A minibinder against a Bacteroidota NADH dehydrogenase

The surface covered by the binder spans the target's N-terminal stretch, a patch of phenylalanines flanked by glutamates, and loops bearing lysines, aspartates and a leucine. The target is an NADH dehydrogenase from Bacteroidota, possibly just one domain of it, and the binder is a helical protein of 68 residues. All structures and binding outcomes here were computed rather than measured.

Target sequence: MQTPYDYIFSNFKGSEEELIPLLQKVQNEFGFLSEESMKAIAKFTKVPLSNIYGVATFYAQFRFKPKGKNHIMICRGTACHVKGAPRILEEIESQLKIKEGETTDDLEYSVESVACIGACSLAPCIMINEKVAANLTPQKVKELFIKHTK

Starting binder: SVDELIRLARDLPKEFRPYAMYMIELRRRGRLSRRSAERLMRRFLREYEDREDRRALRRFFDELIRLN

Predicted complex (target, then binder):
């Protein structure tokens, strides 16, 4: 085994039952599951790459693109939806020129919808890294990202 | 090479490693031009003041730009 990932694999036997822990460790080390890392896991475990992708895409925890420098979480819960979260998400996607689940080309922003960010009373809101932006309107969203659009 | 880039990524600040790995992927797929990689290098070098971190970043980007 002669890959840059060998130090990650050193405590594993290379069996198929280790697939989830291997994917988890790679993601913890590098922040997401790159194509090269999944190929390395496939070779190490002797599991076909297509099966690796099948497993990795089935579990919501796995990420195939890195978080941007400013990671945006928006709640998709019903209470937040009624208070206008979809319109806020729409404006974010327009300002950043990406879709939910994507990362901007300059790696500054990523957007993820989550079940709950724990701030429903402040809805519609988003979390940017560790900070909540509350009581949002499309105009406030535009103001938050004005530097990116210019 | 890709293997060399991944090895160089280990020497980068931990918070930058995801970006390094993604840039390798984009470069291999023809989605990150040499010019864009140079722009990203200049941008990210401004964000790191530590001399060793800047040196590691420069080594990574130099190798990234050379990737076919």
């Amino acid at each position: 085994m002669q890959t840059p990932y060998d130090y990650i694999f050193s405590n594993f036997k290379g069996s198929e039952e280790e697939l989830i822990p291997l994917l988890q460790k790679v993601q913890n080390e590098f922040g997401f599951l790159s194509e090269e890392s999944m190929k390395a896991i496939a070779k190490f475990t002797k599991v076909p790459l297509s099966n690796i992708y099948g497993v990795a895409t089935f579990y919501a925890q796995f990420r195939f693109k890195p978080k941007g420098k400013n990671h945006i979480m928006i709640c998709r819960g019903t209470a937040c939806h009624v208070k206008g979260a979809p319109r806020i998400l729409e404006e974010i996607e327009s300002q950043l020129k990406i879709k939910e689940g994507e990362t901007t080309d300059d790696l500054e922003y990523s957007v993820e919808s989550v079940a709950c960010i724990g701030a429903c009373s402040l809805a519609p809101c988003i979390m940017i890294n560790e900070k909540v932006a509350a009581n949002l309107t499309p105009q406030k969203v535009k103001e938050l990202f004005i530097k990116h659009t210019k | 090479s890709v293997d060399e880039l991944i090895r160089l990524a280990r020497d980068l600040p931990k918070e930058f490693r995801p970006y390094a790995m993604y840039m390798i992927e984009l470069r291999r797929r023809g989605r990150l031009s040499r010019r864009s990689a140079e722009r990203l290098m200049r941008r990210f070098l401004r964000e790191y003041e530590d001399r060793e971190d800047r040196r590691a970043l420069r080594r990574f980007f130099d190798e990234l730009i050379r990737l076919n």

Each design was made from, and compared with, the reference: the best binder up to that point, initially the starting one. Mutations were always in the binder.

The first design put histidine in place of Tyr22, lysine in place of Glu25 and glutamate in place of Arg29, all in helix 2. Tyr22 had rested against the target's Phe32, Lys65, Pro66 and Leu107. Glu25 had hydrogen-bonded to the backbone of target Glu35, and Arg29 had formed a salt bridge with its side chain. Predicted affinity was reduced. No reliable binding arrangement emerged, and the mutations could not be judged separately.

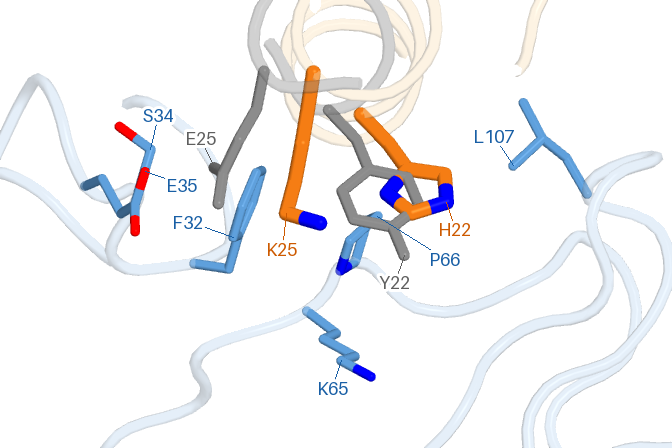
Histidine in place of Tyr22 and lysine in place of Glu25 near Phe32, Glu35 and Leu107, with old side chains gray, new ones orange and target residues blue. In every panel, a dashed line is a polar contact in that particular model; the text follows the consensus of the predictions, so the two can differ.

Next came aspartate in place of Glu25, the backbone partner of target Glu35, and valine in place of Glu47, which had paired with target Lys69 from helix 3. The modeled complex suggested looser binding, and its geometry was uncertain. Aspartate has a shorter reach and valine cannot form a salt bridge, so either could have contributed.

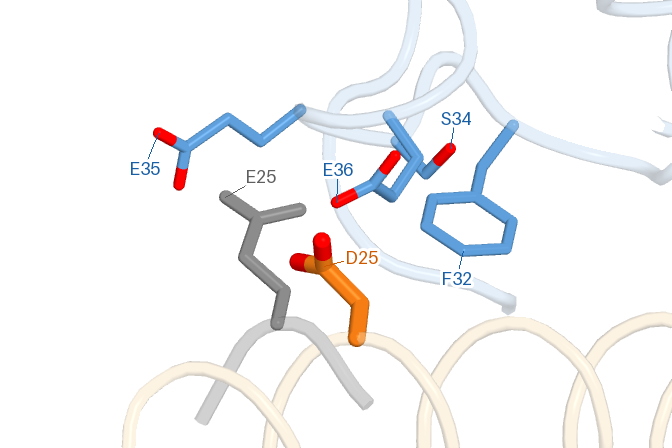
Aspartate in place of Glu25, near the target's Ser34, Glu35 and Glu36.

The third design had glutamine in place of Tyr19, which had hydrogen-bonded to the backbone of target Lys67 and Lys69 while lying against Gly68 and Leu107. This form was predicted to grip less tightly and could not be placed with confidence. Glutamine can hydrogen-bond, but probably could not reproduce tyrosine's reach and broad packing face.

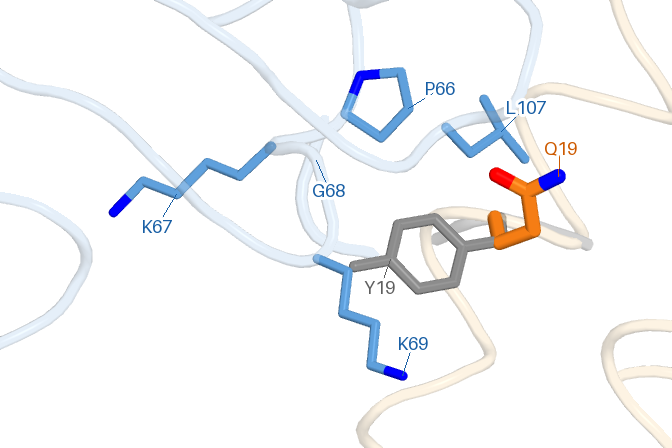
Glutamine in place of Tyr19, overlaid on the earlier pose beside the target's Lys67, Lys69 and Leu107.

The fourth combined isoleucine in place of Arg10, which had leaned on target Tyr7 from helix 1, with glutamate in place of Ile65, which had no lasting target contact. In the model, the pair left the binder far better at binding, and this became the reference. Ile10 nestled among the target's Pro4, Tyr7 and Phe30, while Glu65 stayed off the interface. A branched hydrocarbon plausibly suited that nonpolar patch better than a charged side chain, although neither mutation was tested alone.

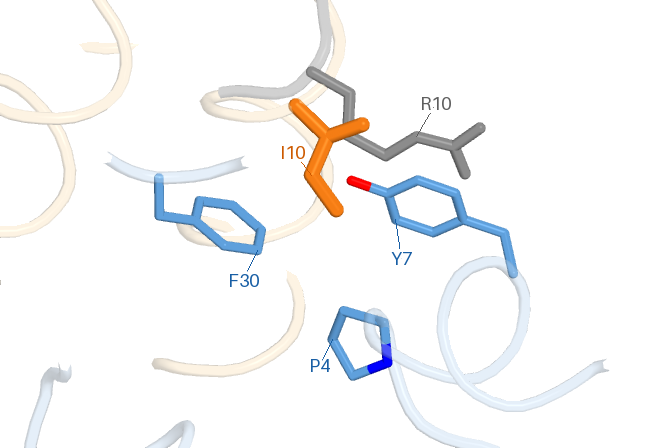
Isoleucine in place of Arg10, with the target's Pro4, Tyr7 and Phe30.

Methionine in place of Asp3, a neighbor of target Pro4, was then paired with aspartate in place of Tyr22, whose ring had lain between target Phe32 and Leu107. For predicted binding, this was a large step backward, with no dependable structure. A small charged group would cover those nonpolar side chains poorly, though the methionine may also have mattered.

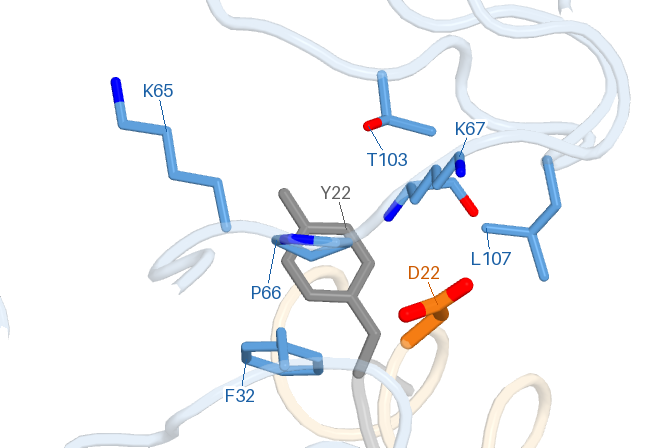
Aspartate in place of Tyr22, near the target's Phe32, Pro66 and Leu107.

The sixth design carried lysine in place of Arg7, histidine in place of Tyr19 and lysine in place of Arg28. In the reference, these had respectively touched target Pro4, touched Leu107, and paired with Glu36 close to the like-charged Lys39. Computed affinity was greatly reduced, and the binder's position was unresolved. Both lysines preserved charge, making histidine the likelier cause.

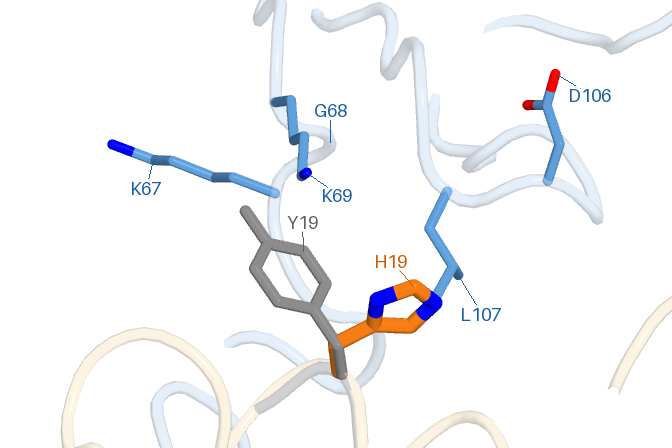
Histidine in place of Tyr19, overlaid on the earlier pose near the target's Lys67, Lys69 and Leu107.

Aspartate in place of Met21 came next, with arginine in place of Glu25. Met21 had covered the target's Phe30 and Phe32, and Glu25 had met Ser34 and the Glu35 backbone. Modeling suggested much looser binding and gave no trustworthy complex. Burying a carboxylate against aromatic rings is usually costly, but the arginine's share remained unknown.

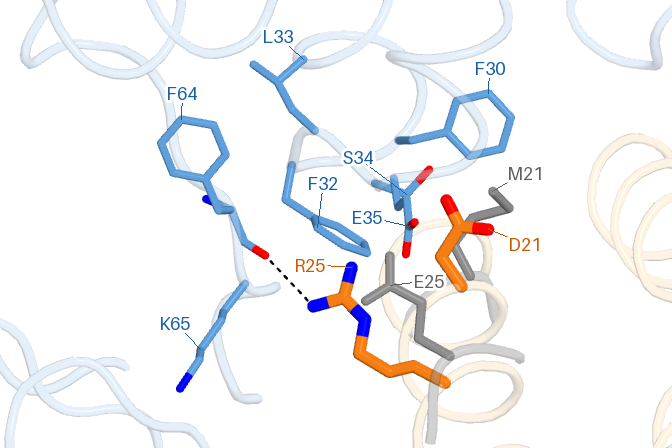
Aspartate in place of Met21 and arginine in place of Glu25, near the target's Phe30, Phe32 and Glu35.

The eighth design had tyrosine in place of Lys14, which had only grazed target Asn28 and Glu29, and leucine in place of Pro18, which had sat against Phe30 and Gly31. This form was expected to grip far less tightly, and its placement was uncertain. Perhaps leucine was too bulky where the helix approached the target, though the tyrosine was not ruled out.

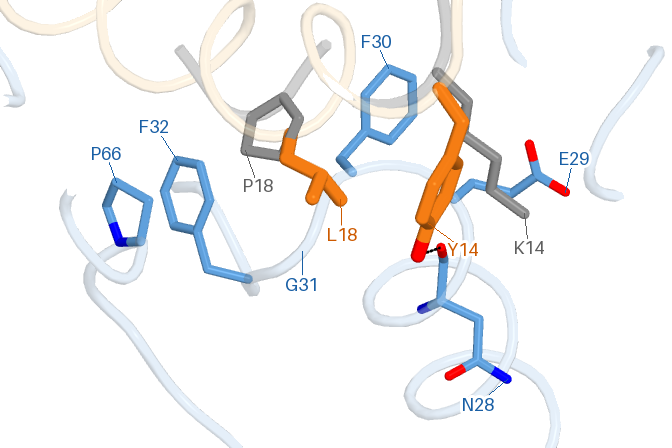
Leucine in place of Pro18 and tyrosine in place of Lys14, near the target's Glu29, Phe30 and Gly31.

Glutamine in place of Arg17 was combined with valine in place of Arg29. These arginines had formed salt bridges with target Glu29 and Glu35, respectively, and Arg17 had also touched Phe30. In the model, the binder appeared no better or worse at binding, so the reference stayed. Gln17 still touched Phe30, but both bridges disappeared. They may have been worth little, as is common where water competes for charges.

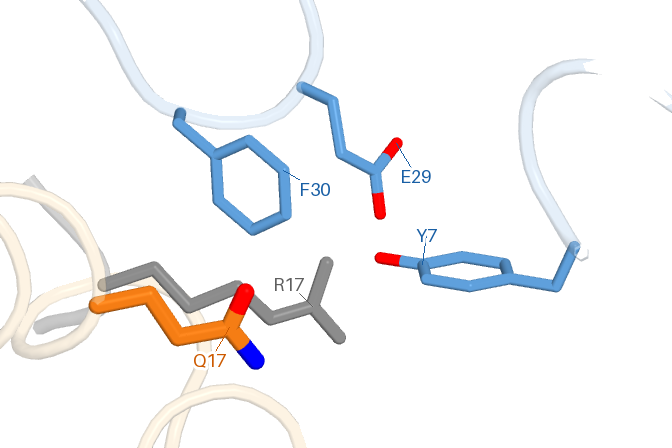
Glutamine in place of Arg17, with the target's Tyr7, Glu29 and Phe30.

The tenth design revisited glutamine in place of Tyr19, now in the reference containing Ile10, where the tyrosine's steady partner was target Leu107. In predicted binding, it was a large step backward, again without a reliable structure. The tyrosine apparently mattered more than its modest contact suggested.

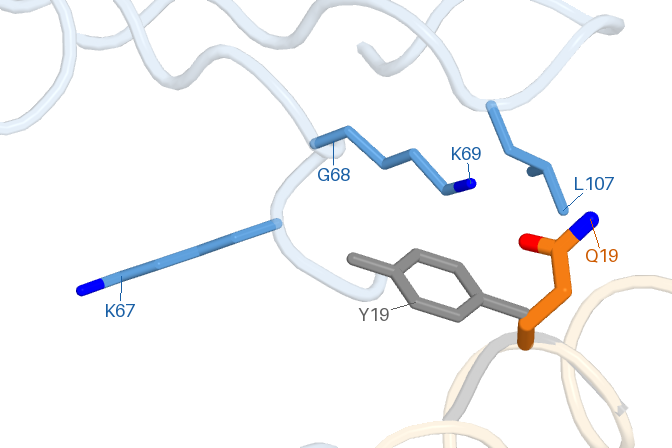
Glutamine in place of Tyr19, overlaid on the earlier pose beside the target's Gly68, Lys69 and Leu107.

Asparagine in place of Tyr22 then altered the side chain spanning the target's Phe32, Lys65, Pro66 and Leu107. Predicted affinity was reduced. Asn22 reached Pro66 and Leu107 but no longer Phe32 or Lys65, and binder Glu25 lost its backbone hydrogen bond. This lone mutation suggested that a large ring was needed to span the site, consistent with the histidine and aspartate designs.

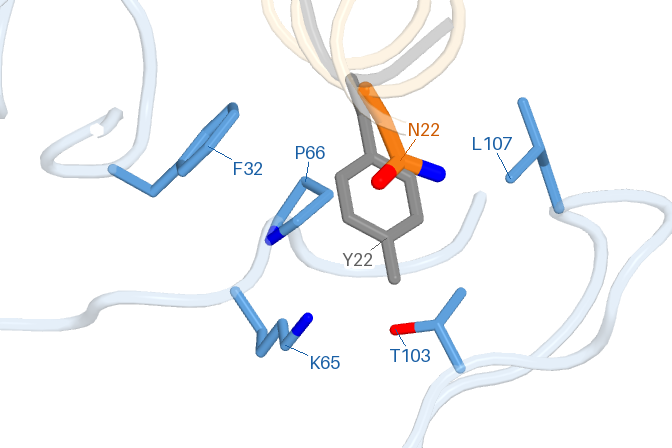
Asparagine in place of Tyr22, with the target's Phe32, Lys65, Pro66 and Leu107.

The twelfth design brought together arginine in place of Lys14, phenylalanine in place of Tyr19 and aspartate in place of Met21. The originals had respectively brushed target Asn28 and Glu29, touched Leu107, and covered Phe30 and Phe32. The model suggested much looser binding, with no settled arrangement. Asp21 was again a suspect, as was the missing tyrosine hydroxyl.

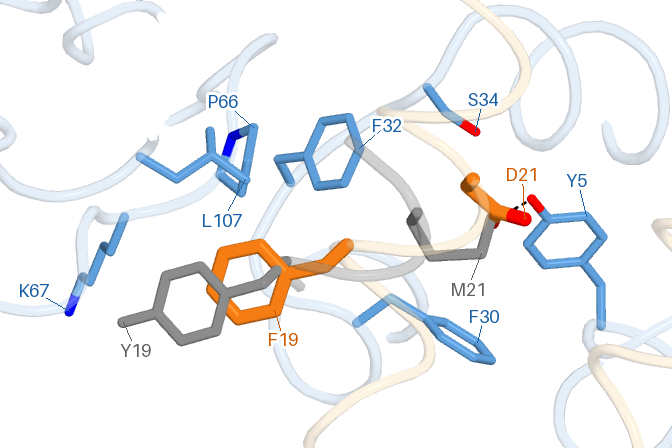
Phenylalanine in place of Tyr19 and aspartate in place of Met21, near the target's Phe30, Phe32 and Leu107.

Histidine in place of Tyr19, the neighbor of target Leu107, was next tried alone. This form was predicted to grip far less tightly and could not be positioned reliably. A smaller, more polar ring seemed an inadequate substitute, and could by itself have accounted for the sixth design's result.

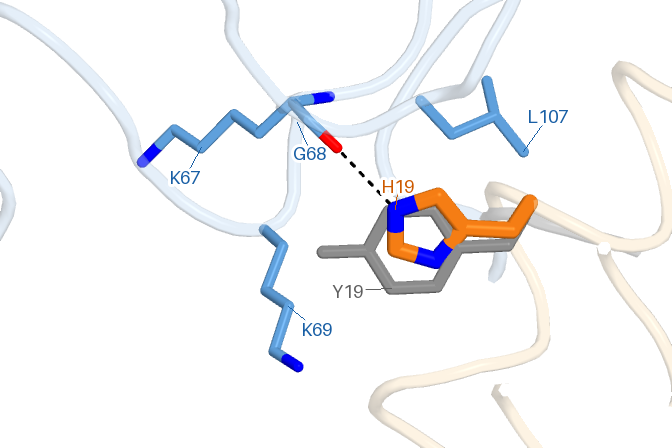
Histidine in place of Tyr19, near the target's Lys67, Gly68, Lys69 and Leu107.

The fourteenth design had threonine in place of Ile10, which had touched target Pro4, Tyr7 and Phe30, and alanine in place of Glu47, the partner of target Lys69. In the model, these left the binder worse at binding. Thr10 kept Tyr7 and Phe30 but lost Pro4, and Ala47 made no lasting contact. Reduced packing, the missing salt bridge or both could have been responsible.

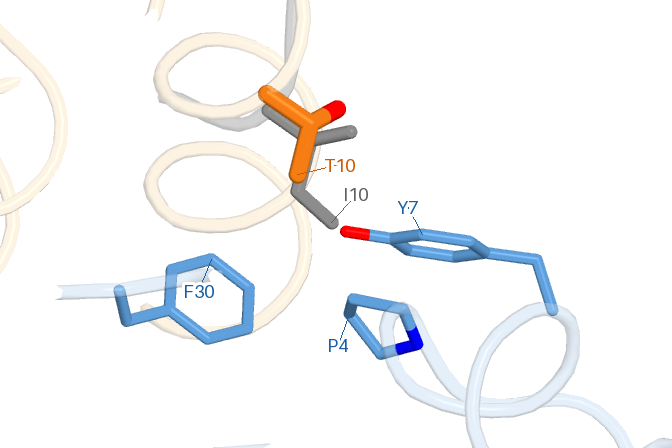
Threonine in place of Ile10, with the target's Pro4, Tyr7 and Phe30.

Tyrosine in place of Val2 changed a residue that had touched target Glu36 from the start of helix 1. For predicted binding, this was neither a gain nor a loss, and it was not kept. Tyr2 found no steady partner, suggesting that this peripheral contact was dispensable.

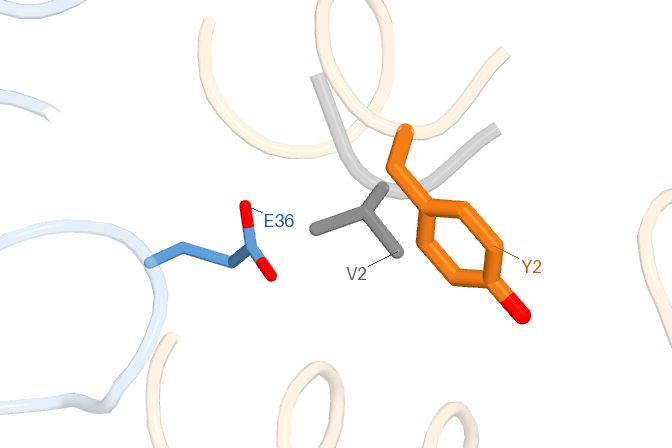
Tyrosine in place of Val2, near the target's Glu36.

The sixteenth design used methionine in place of Ile6, tyrosine in place of Arg17 and phenylalanine in place of Tyr19. Ile6 had touched target Pro4, Tyr5 and Glu36, Arg17 had engaged Glu29 and Phe30, and Tyr19 had met Leu107. Computed affinity was greatly reduced. Helix 1's contacts shifted toward the target's N-terminus, Ile10 lost Phe30, and the Glu29 bridge vanished. Phe19 lay against Gly68, Lys69 and Leu107 but had no hydroxyl to offer their backbone. Any of these changes might have contributed.

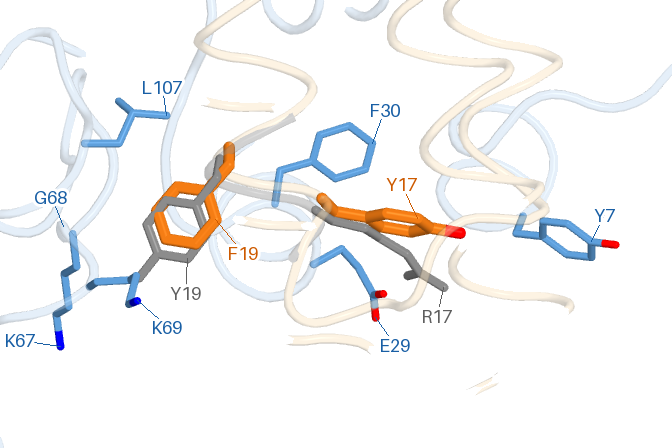
Phenylalanine in place of Tyr19 and tyrosine in place of Arg17, with the target's Glu29, Phe30, Lys69 and Leu107.

Methionine in place of Leu40 followed, at a helix 3 position touching target Asp106. The modeled complex suggested essentially unchanged binding, and the reference stayed. Met40 additionally reached Leu107, but binder Glu25 lost its hydrogen bond to the Glu35 backbone, so the effects may have canceled.

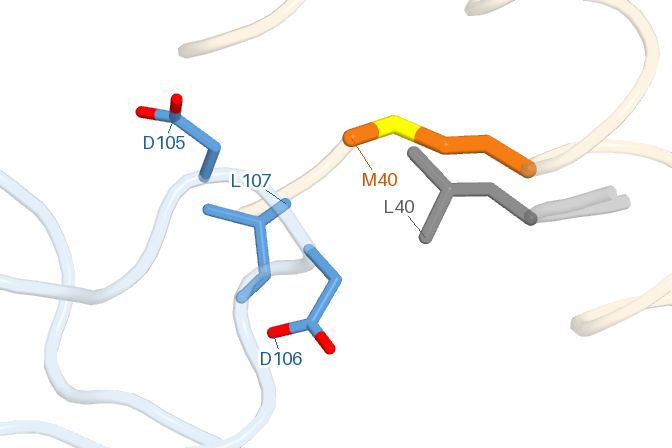
Methionine in place of Leu40, with the target's Asp105, Asp106 and Leu107.

The eighteenth design put lysine in place of Arg29, the salt-bridge partner of target Glu35. This form was predicted to grip more tightly and became the reference. Lys29 kept the bridge, while binder Pro18 gained contact with target Phe32 and binder Glu25 settled against Glu35. Since the bridge had earlier seemed dispensable, a subtle reseating of helix 2 was the more plausible explanation.

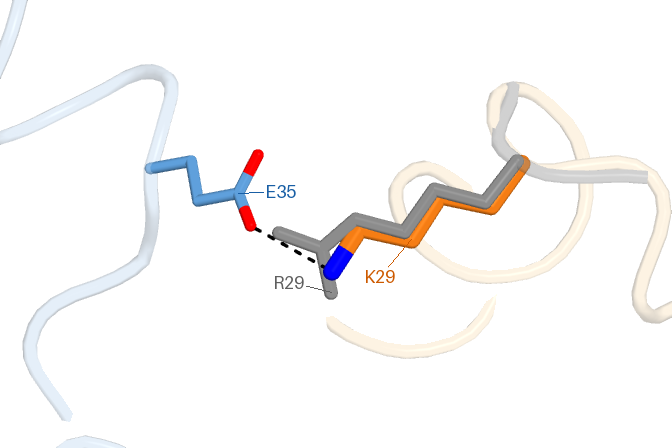
Lysine in place of Arg29, with the target's Glu35.

Then came glutamate in place of Arg28, arginine in place of Glu38 and glutamate in place of Met41. Arg28 had paired with target Glu36 while lying near Lys39, and the other two had no steady target contacts. In the model, the binder appeared better at binding, and all three mutations were kept. Glu28 no longer had a like charge in Lys39, but now had one in Glu36, while Arg38 and Glu41 remained off the interface. Binder Ile6 gained target Phe30, and Tyr19 gained Lys69. The mutated residues' own contacts did not explain the improvement.

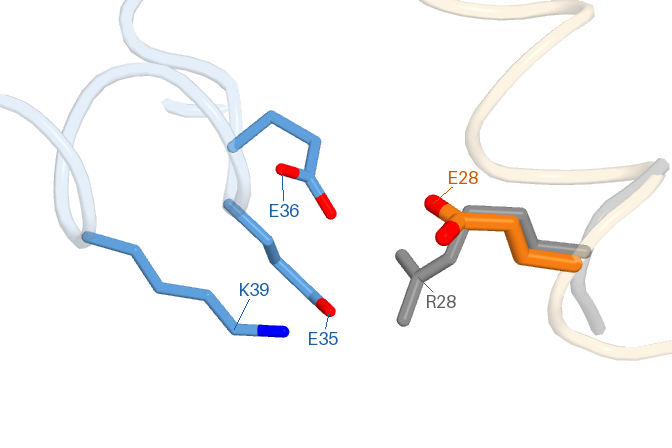
Glutamate in place of Arg28, near the target's Glu35, Glu36 and Lys39.

That design was the best overall, with a confidently modeled interface and far better predicted binding than the start. It carried Ile10, Glu28, Lys29, Arg38, Glu41 and Glu65.

Final binder: SVDELIRLAIDLPKEFRPYAMYMIELREKGRLSRRSARRLERRFLREYEDREDRRALRRFFDELERLN

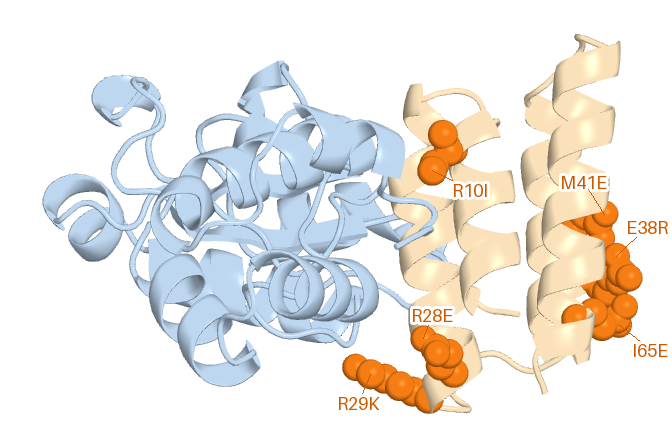
The final complex, with the target pale blue, the binder pale orange and side chains differing from the start as orange spheres.

The predictions favored tyrosine at binder positions 19 and 22. Tyr19 lay against target Leu107 and hydrogen-bonded to the Lys69 backbone, while Tyr22 spanned Phe32, Pro66 and Leu107. Every design replacing either fared worse, so smaller polar residues there looked best avoided. With less certainty, because the mutations came in groups, the models favored nonpolar cover for the target's Pro4, Tyr7, Phe30 and Phe32: isoleucine at binder positions 6 and 10, compact proline at 18, and methionine rather than aspartate at 21.

Around that core, the predictions preferred lysine to arginine at binder position 29 and supported keeping Glu25 and Glu47, though neither glutamate was tested alone. Positions 2, 17 and 40 each tolerated a substitution. Overall, the modeled target rewarded well-fitted aromatic and nonpolar side chains more consistently than salt bridges at its rim.